Engineer: A phenylalanine sits just past a run of four aspartates at this site on the DUF551 domain-containing protein from Enterobacteriaceae. Our binder is an antibody Fv.

The target sequence is MGWIKCSDKLPDDDDFVLIWPLPDFGVELHVGQYGCFGKKGHGWYAQVYEHYSGVEFHPIVVTHWQPLPEPPTE

The starting design is VH: QVQLVQSGAEVKKPGASVKVSCKASGYLFLFYNIHWVRQAPGQGLEWMGRIQPLNGDAKYAPRLQDRVTMTRDTSTSTVYMELSSLRSEDTAVYYCARSQALAMDYWGQGTTVTVSS VL: DVVMTQSPLSLPVTLGQPASISCKSSQSLVDSNGQNRLNWFQQRPGQSPRRLIYWASDRDSGVPDRFSGSGSGTDFTLKISRVEAEDVGVYYCMQTLQSPRTFGQGTRLEIK

Predicted complex (target, then binder):
């Protein structure tokens, strides 16, 4: 399964998927979620570790996504 | 191959608690959410909630949220579902299931919990 | 909670004949992108549920093409074009538009 346009279909809520474009929070992040996380509304988020507050859900712009690959079989 | 192997059957009395385990293998445990679904004898399926193994975040069905707790142990790739204050209507088969963007795809074998006086 | 109502609850079918199962939701399952957040599961006797259909009409990997899903909004249908002995079991629809996720009551398919 290749890249899926967000305008065509969205993943199941809360599931981690590969995302495009890659947001940059010091390093490029490859995984995001579509869901509702607290008062920030329903949308696309990346989880970012903040030293003093722990994991925070940062809104991101996502145009394409795909399911995470399965591990190699060998 | 993806596998979810659950703990064995339990017999409990009303008012007790039960903790069911679900050991995952064959995939990136941290990045796939695990759902719990139960099925009372001769009845349909009821969604109980889900946990994110990455951070331990859980969402619960409102009807159960005051009695259910979901946790995980990342070192053993295992999730747990604990249901407290058991009643006879909690008698059911309890399933864990992995979520992969397209709804639950791999299910555990089920754990029968019997609550009887 | 979104209430999912299946009919019939019991469906005896002659081998080789078609079967049709209805699933109705108490509110629209269309998301902001026009996608129907409706899934179908099969539970064979003594087994765990198995995903058949996602996004109302897309077959999961390994699901025979005699299974098809259709519908939109609040009305959905699972069809089996030619029932085989291995299709015996209970079929459930499930919505994932809103939390909590909710299932229909199930439809028991039997060979008569």
């Amino acid at each position: 399964m290749g890249w899926i346009k967000c305008s065509d279909k969205l993943p199941d809520d809360d599931d981690f998927v590969l995302i495009w474009p890659l947001p940059d929070f010091g390093v490029e992040l490859h995984v995001g979620q579509y869901g509702c996380f607290g008062k920030k509304g329903h949308g696309w988020y990346a989880q970012v570790y903040e030293h003093y507050s722990g994991v925070e859900f940062h809104p991101i712009v996502v145009t394409h996504w795909q399911p995470l690959p399965e591990p190699p079989t060998e | 191959q993806v596998q979810l192997v659950q703990s064995g059957a339990e017999v409990k009395k009303p008012g007790a608690s039960v903790k069911v385990s679900c050991k995952a293998s064959g995939y990136l445990f941290l990045f796939y959410n695990i759902h719990w679904v139960r099925q009372a004898p001769g009845q349909g399926l009821e969604w109980m909630g889900r946990i994110q193994p990455l951070n331990g975040d859980a969402k619960y069905a409102p009807r159960l949220q005051d009695r259910v707790t979901m946790t995980r142990d990342t070192s053993t790739s295992t999730v747990y579902m604990e249901l407290s204050s058991l009643r006879s209507e909690d008698t059911a088969v309890y399933y864990c299931a992995r979520s992969q963007a397209l709804a639950m795809d791999y299910w555990g074998q089920g754990t029968t919990v019997t609550v009887s006086s | 909670d979104v209430v999912m109502t299946q009919s019939p609850l019991s469906l005896p079918v002659t081998l080789g004949q078609p079967a049709s199962i209805s699933c109705k939701s108490s509110q629209s399952l269309v998301d902001s992108n026009g996608q129907n957040r409706l899934n179908w599961f099969q539970q064979r006797p003594g087994q765990s549920p198995r995903r058949l259909i996602y996004w109302a009409s897309d077959r999961d990997s390994g699901v025979p093409d005699r299974f098809s899903g259709s519908g939109s909004g609040t009305d959905f249908t699972l069809k089996i074009s030619r029932v085989e002995a291995e299709d015996v079991g209970v079929y459930y629809c499930m919505q994932t538009l809103q939390s909590p996720r909710t299932f229909g009551q199930g439809t028991r398919l039997e060979i008569k």

Analyst: That is target F16, following the acidic loop D12 to D15. Numbering is sequential along each chain, and I mark binder residues VH or VL. Every structure and binding effect we discuss is predicted, not measured.

Engineer: The first step combines VH F31I and A101R with VL W55Y and T96K. What do they replace?

Analyst: VH F31 rests against target F16 and L68, and the VH A101 backbone hydrogen-bonds to target D12 and D15. VL W55 lies against target K9 and W65, while VL T96 grazes D12. Computed binding goes down. No reliable pose emerges, so the cause is unclear, and the starting design remains the current lead.

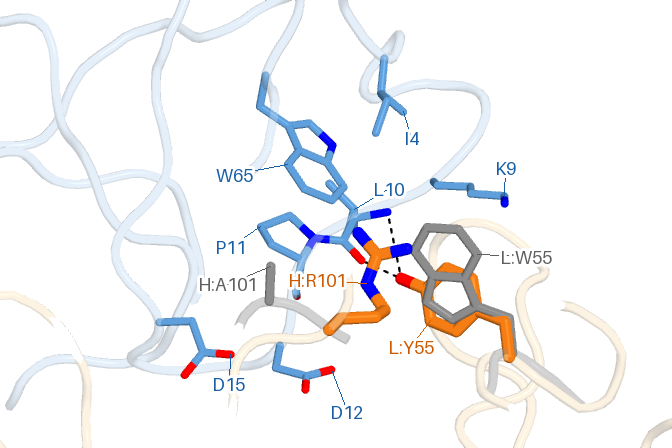
VH A101R and VL W55Y near target K9, D12, D15 and W65, with old side chains gray, new ones orange and target residues blue. Throughout, dashed lines are the polar contacts of just the one model drawn; a bond that most other predictions lack is treated as absent in the text.

Engineer: What about VH G26Y, N33F and R98G with VL N33L?

Analyst: VH G26 skims target P71, VH N33 hydrogen-bonds to D15 and the D14 backbone, and VH R98 forms a salt bridge with E70. VL N33 bonds to the target C6 backbone and touches S7 and L10. Computed binding goes down, with no dependable placement. Losing polar partners for an acidic surface may contribute.

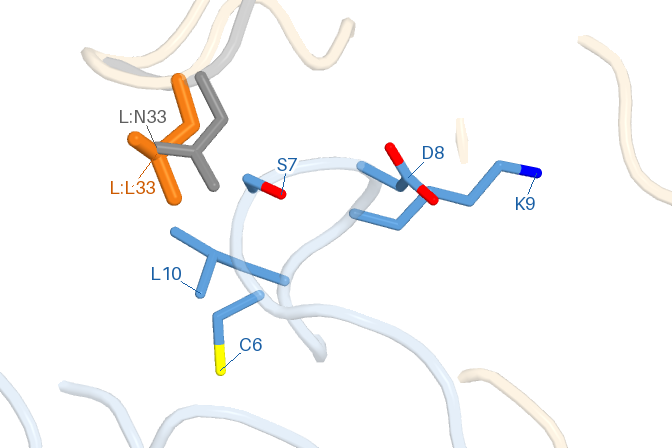
VL N33L beside target C6, S7 and L10.

Engineer: And VH Q52A and R98N with VL Q35W and W55D?

Analyst: VH Q52 bonds to the target D14 backbone, and VH R98 pairs with E70. VL Q35 touches target K9 and bonds to the L10 backbone, while VL W55 covers K9 and W65. This set sends computed binding down. The pose is too uncertain to single out a mutation.

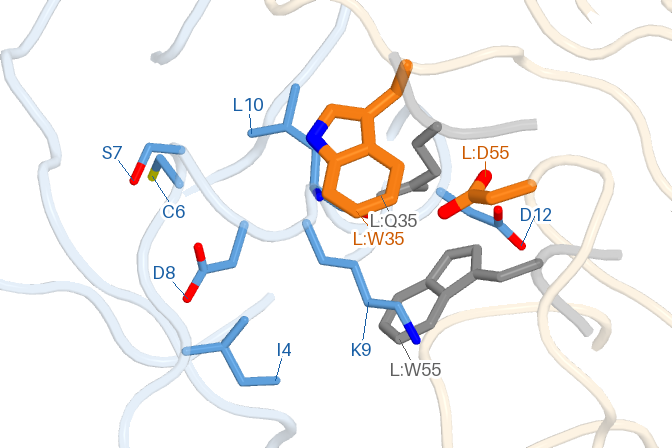
VL Q35W and W55D around target K9 and L10.

Engineer: How do VH Q52M and Q100G fare?

Analyst: VH Q52 has that bond to target D14, and VH Q100 only brushes D15, P67, L68 and E70. Computed binding goes up, making this the current lead. VH M52 settles against target F16 and Q33, while VH G100 just grazes D15. Methionine plausibly suits the aromatic ring, and glycine may ease the loop's fit, but their shares are not separated.

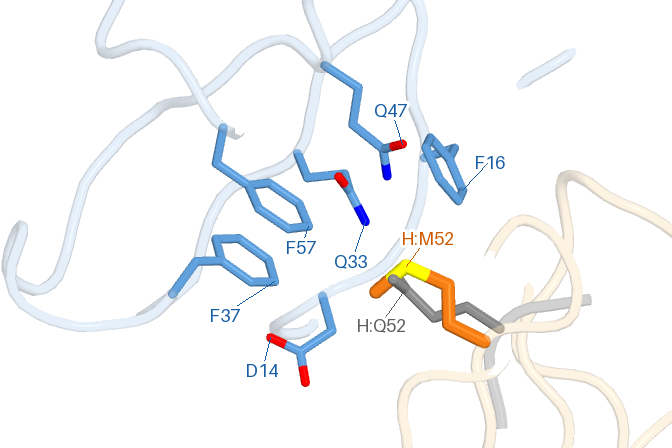
VH Q52M near target D14, F16 and Q33.

Engineer: Suppose VH M52Q comes with VH L102G.

Analyst: VH M52 leans on target F16 and Q33, and VH L102 lightly touches M1 and D12. Computed binding goes down sharply, leaving no trustworthy pose. Lost packing could matter, as could extra flexibility in CDR-H3.

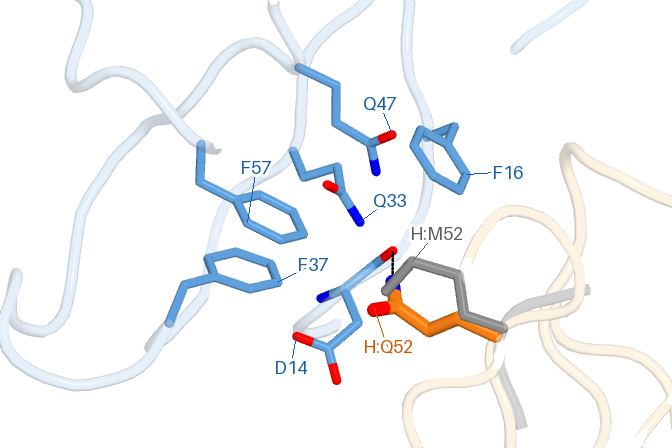
VH M52Q beside target F16, Q33 and Q47.

Engineer: What happens with VH G100P and A103V?

Analyst: VH G100 skims target D15, and VH A103 skims D12. The pair takes computed binding down. Proline brushes target D15 and P67, and valine still hardly reaches D12, so the contacts explain little. Stiffness or bulk may disturb the loop's shape.

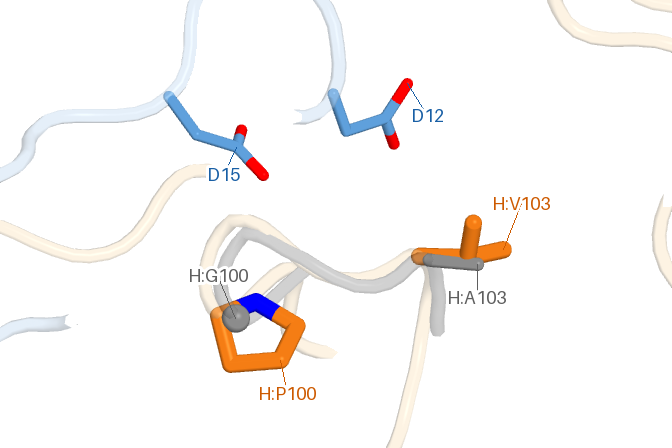
VH G100P and A103V by target D12 and D15.

Engineer: And VH M52Q paired with VH A101S?

Analyst: VH M52 contacts target F16 and Q33, and the VH A101 backbone bonds to D12 and D15. Computed binding goes down. VH Q52 touches target F16 and bonds to Q47, and VH S101 keeps the backbone bonds, but VH N33 loses its bond to target D15. The result fits a preference for methionine beside F16, though serine may share the blame.

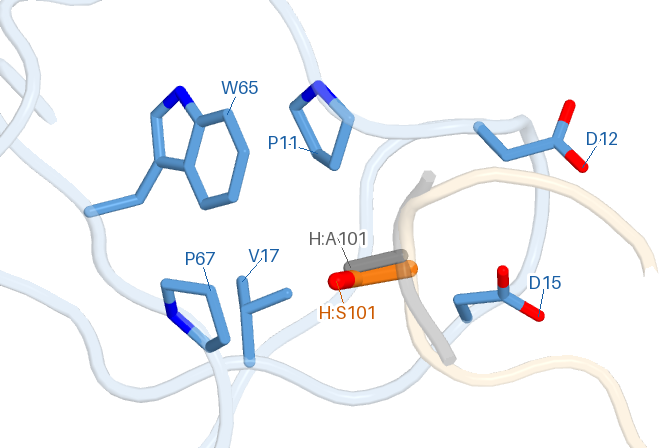
VH A101S among target D12, D15 and P67.

Engineer: The next step is VH Y27W with VL T96H. What changes?

Analyst: VH Y27 has only a glancing contact with target P71, as VL T96 has with D12. Computed binding holds about level, and the current lead stays. VH W27 finds no lasting contact, VL H96 touches and hydrogen-bonds to target D12, and VH A103 now rests on D12 too. Added contacts need not bring a net gain.

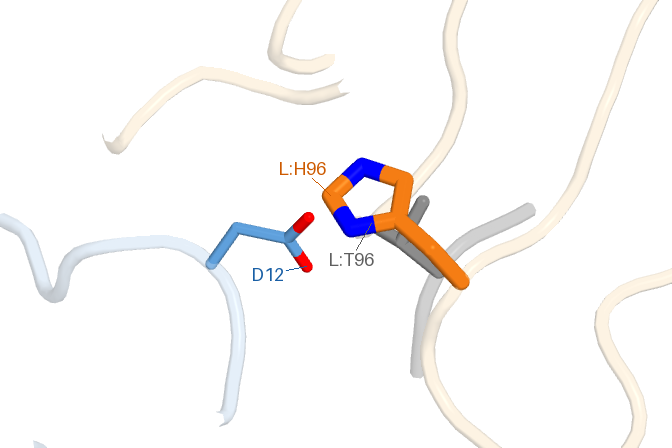
VL T96H next to target D12.

Engineer: What of VH N33S and L54I?

Analyst: VH N33 bonds to target D15 and the D14 backbone, and VH L54 lies against F16. Computed binding goes down a long way, and the placement is unresolved. Serine may be too short to span those bonds, or isoleucine's branching may fit the ring poorly.

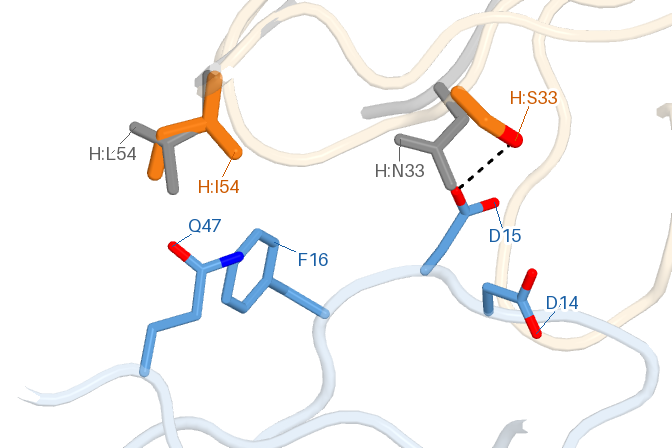
VH N33S and L54I near target D14, D15 and F16.

Engineer: How about VH F31L with VH A103V?

Analyst: In the current lead, VH F31 sits against target F16, and VH A103 grazes D12. Here computed binding goes down. VH L31 contacts target L68 instead of F16, while valine stays marginal at D12. Losing the contact between aromatic rings is a plausible cost, but this valine also appears in an earlier decline.

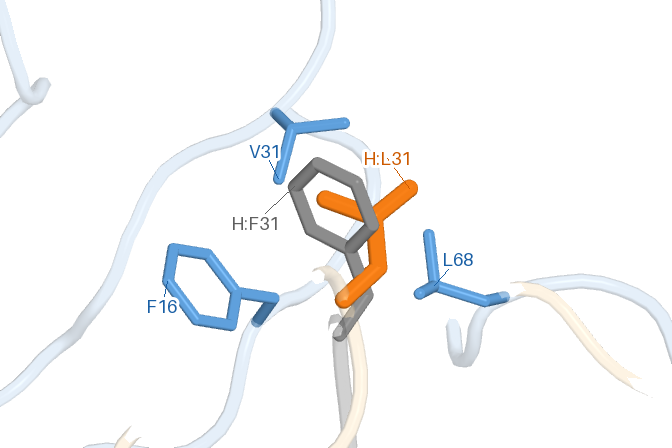
VH F31L beside target F16, V31 and L68.

Engineer: What do VL R37K and W55Y do?

Analyst: VL R37 forms a salt bridge with target D13, and VL W55 covers K9 and W65. Computed binding goes down steeply, without a credible pose. Positive charge and aromatic character both survive, so reach or shape probably matters at one or both positions.

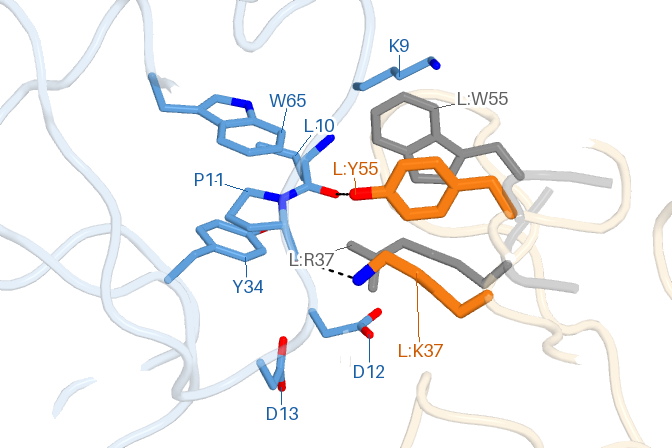
VL W55Y and R37K near target K9, D13 and W65.

Engineer: And VH A103G with VL N33K?

Analyst: VH A103 brushes target D12, while VL N33 bonds to the C6 backbone and touches S7 and L10. Computed binding goes up, and both mutations join the current lead. VL K33 keeps the packing without the bond, and VH G103 grazes target D12 and D15. VH S99 gains a bond to D12 as VH A101 loses its bond to D15. Glycine may let the loop resettle, and lysine may suit the target's overall negative charge, though it makes no salt bridge.

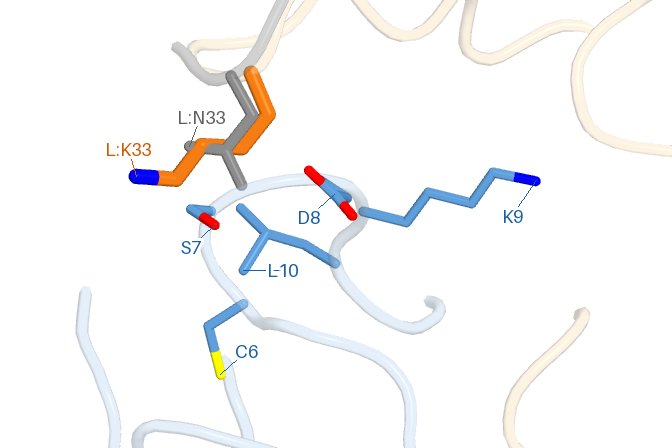
VL N33K alongside target C6, S7 and L10.

Engineer: What follows from VH G103A with VL W55M?

Analyst: VH G103 skims target D12 and D15, and VL W55 rests on K9 and W65. Computed binding goes down heavily. VL M55 merely brushes target K9 and L10, and VH A103 grazes D12. VH S99 loses its D12 bond, although VH R98 gains a bridge to target E70. A flexible chain probably cannot replace tryptophan's broad face, but alanine may also cost something.

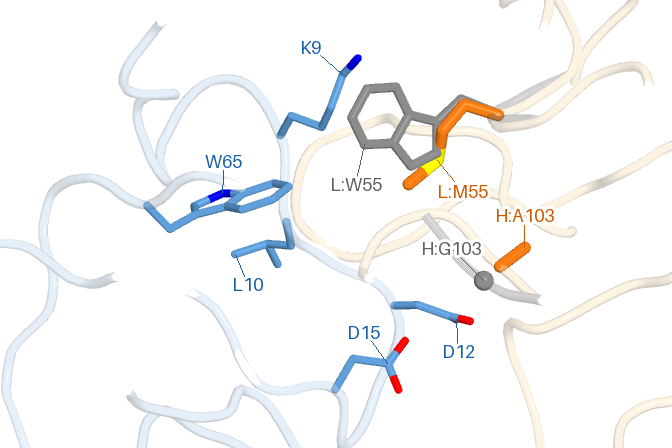
VL W55M and VH G103A with target K9, D12, D15 and W65.

Engineer: How do VL Q35M and W55L compare?

Analyst: Both original residues touch target K9, and VL W55 also reaches W65. This step drives computed binding far down. Both replacements still contact K9, but the W65 contact disappears, as does the bond from VH S99 to target D12. That again suggests a role for the large ring, without isolating it.

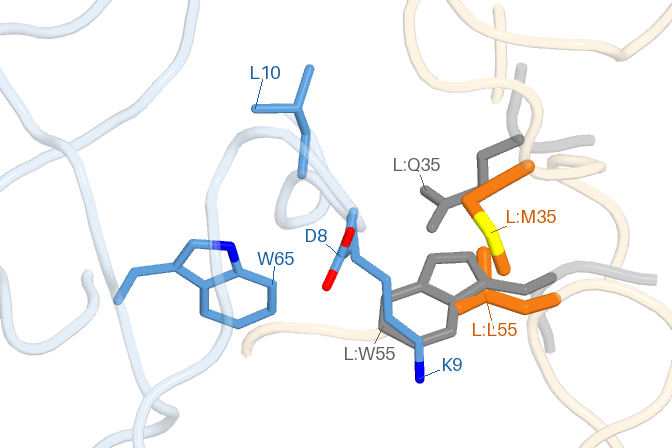
VL Q35M and W55L near target K9 and W65.

Engineer: Take VH L102Q with VL R37H, W55P and R101N.

Analyst: VH L102 grazes target D12. VL R37 now bonds to the target P11 backbone, VL W55 covers K9 and W65, and VL R101 bridges to D12. Computed binding goes down markedly, and no pose is convincing. Removing arginines near the aspartates along with the tryptophan likely sacrifices both attraction and packing.

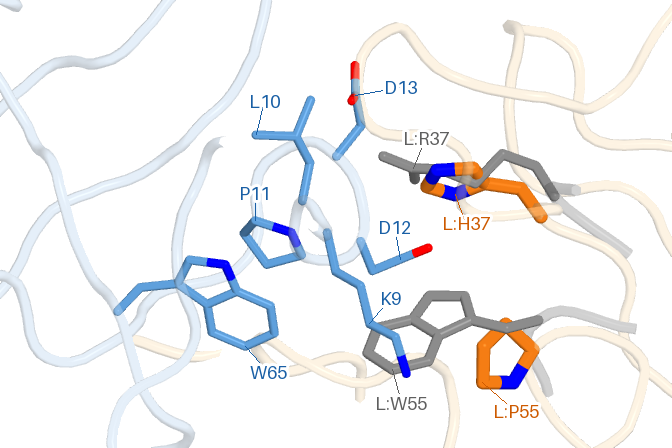
VL R37H and W55P, overlaid on the earlier design's pose, near target K9, P11 and W65.

Engineer: What about VH F31L, G100N and A101G with VL K33N?

Analyst: VH F31 contacts target F16 and V31, and VH G100 skims D12 and D15. VH A101 bonds backbone to backbone with target D12 and touches P67, while VL K33 lies along S7 and L10. Computed binding goes down.

VH L31 shifts to target L68, and VH N100 brushes D15, V17 and P67. The VH G101 backbone bonds to target D12 and D15, and VL N33 bonds to C6 and touches L10. Elsewhere, VH L102 gains target P67 and VH G103 bonds to D12, but VH S99 loses D12 and VH D105 nears the like-charged target E70. Lost F16 packing is one candidate among many.

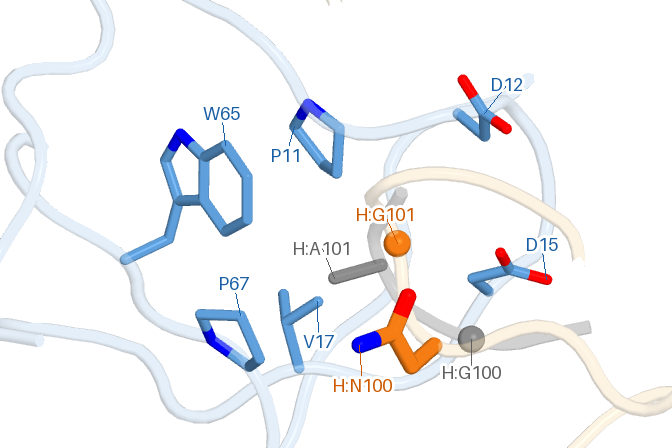
VH A101G and G100N near target D12, D15, V17 and P67.

Engineer: And VH F31T with VH A101V?

Analyst: VH F31 lies against target F16 and V31, and VH A101 holds the D12 backbone and touches P67. Computed binding goes down by a wide margin, with no reliable structure to inspect. Threonine lacks the ring, and valine may crowd a close backbone approach.

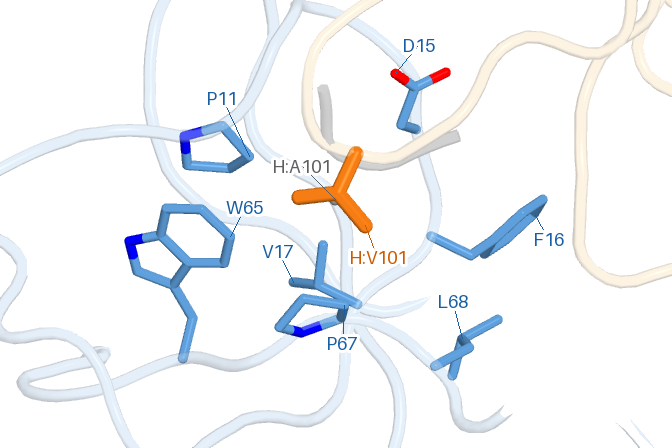
VH A101V among target D15, V17, W65 and P67.

Engineer: What comes of VH I34V, L54F, A101G and M104L?

Analyst: VH I34 and M104 have no persistent target contact. VH L54 touches target F16 and Q47, and VH A101 has its D12 bond and P67 contact. Computed binding goes up, and this becomes the current lead.

VH F54 keeps leucine's partners, VH G101 bonds through its backbone to target D12 and D15, and VH V34 and L104 stay off the target. VH L102 gains packing against target M1 and P67, and VH R98 bridges to E70, while VH S99 loses its D12 bond. The added ring or internal repacking may help. VH A101G also appears in a losing step, so it cannot simply take the credit.

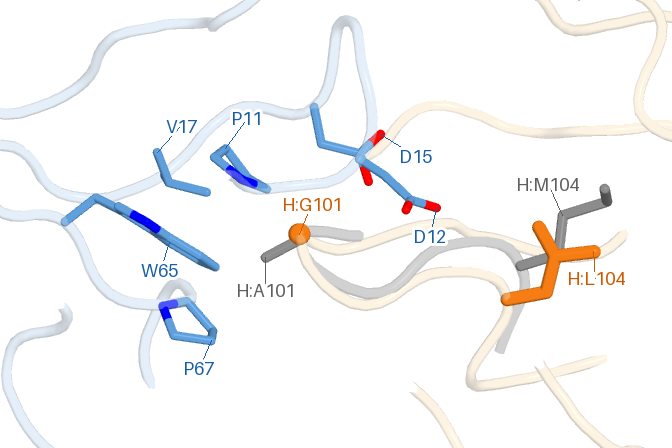
VH A101G and M104L with target D12, D15 and P67.

Engineer: Which design is best overall?

Analyst: That one, carrying VH I34V, Q52M, L54F, Q100G, A101G, A103G and M104L, plus VL N33K. Its computed binding is far above the starting design's, with moderate confidence in the predicted interface.

Its sequence is VH: QVQLVQSGAEVKKPGASVKVSCKASGYLFLFYNVHWVRQAPGQGLEWMGRIMPFNGDAKYAPRLQDRVTMTRDTSTSTVYMELSSLRSEDTAVYYCARSGGLGLDYWGQGTTVTVSS VL: DVVMTQSPLSLPVTLGQPASISCKSSQSLVDSKGQNRLNWFQQRPGQSPRRLIYWASDRDSGVPDRFSGSGSGTDFTLKISRVEAEDVGVYYCMQTLQSPRTFGQGTRLEIK

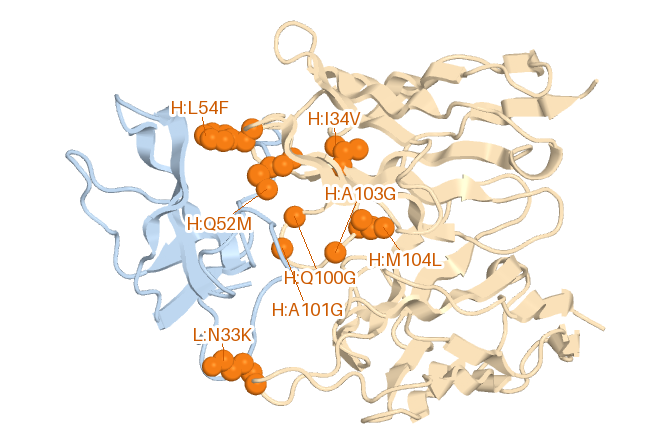
The whole final complex, with the target pale blue, the binder pale orange and side chains that differ from the start as orange spheres.

Engineer: So what does this target want from a binder?

Analyst: The predictions favor large nonpolar side chains around target F16, here VH F31, M52 and F54. Along the aspartate loop, they favor positive charges and hydrogen-bond donors: VH R50 and K59 for target D14, VL R37 and R101 for D12, and VH N33 and S99 for D15. Glycines at VH 100, 101 and 103 appear to let the backbone approach that loop while VH L102 reaches target M1 and P67. On the flanks, VL W55 covers target K9 and W65, VL D58 pairs with K9, VL K33 lies along S7 and L10, and VH R98 pairs with E70.

Since the mutations come in groups, each preference is an inference. On that basis, the predictions argue against shrinking VH F31 or VL W55, replacing VH N33 or VL R37, and adding bulk or rigidity at the CDR-H3 glycines.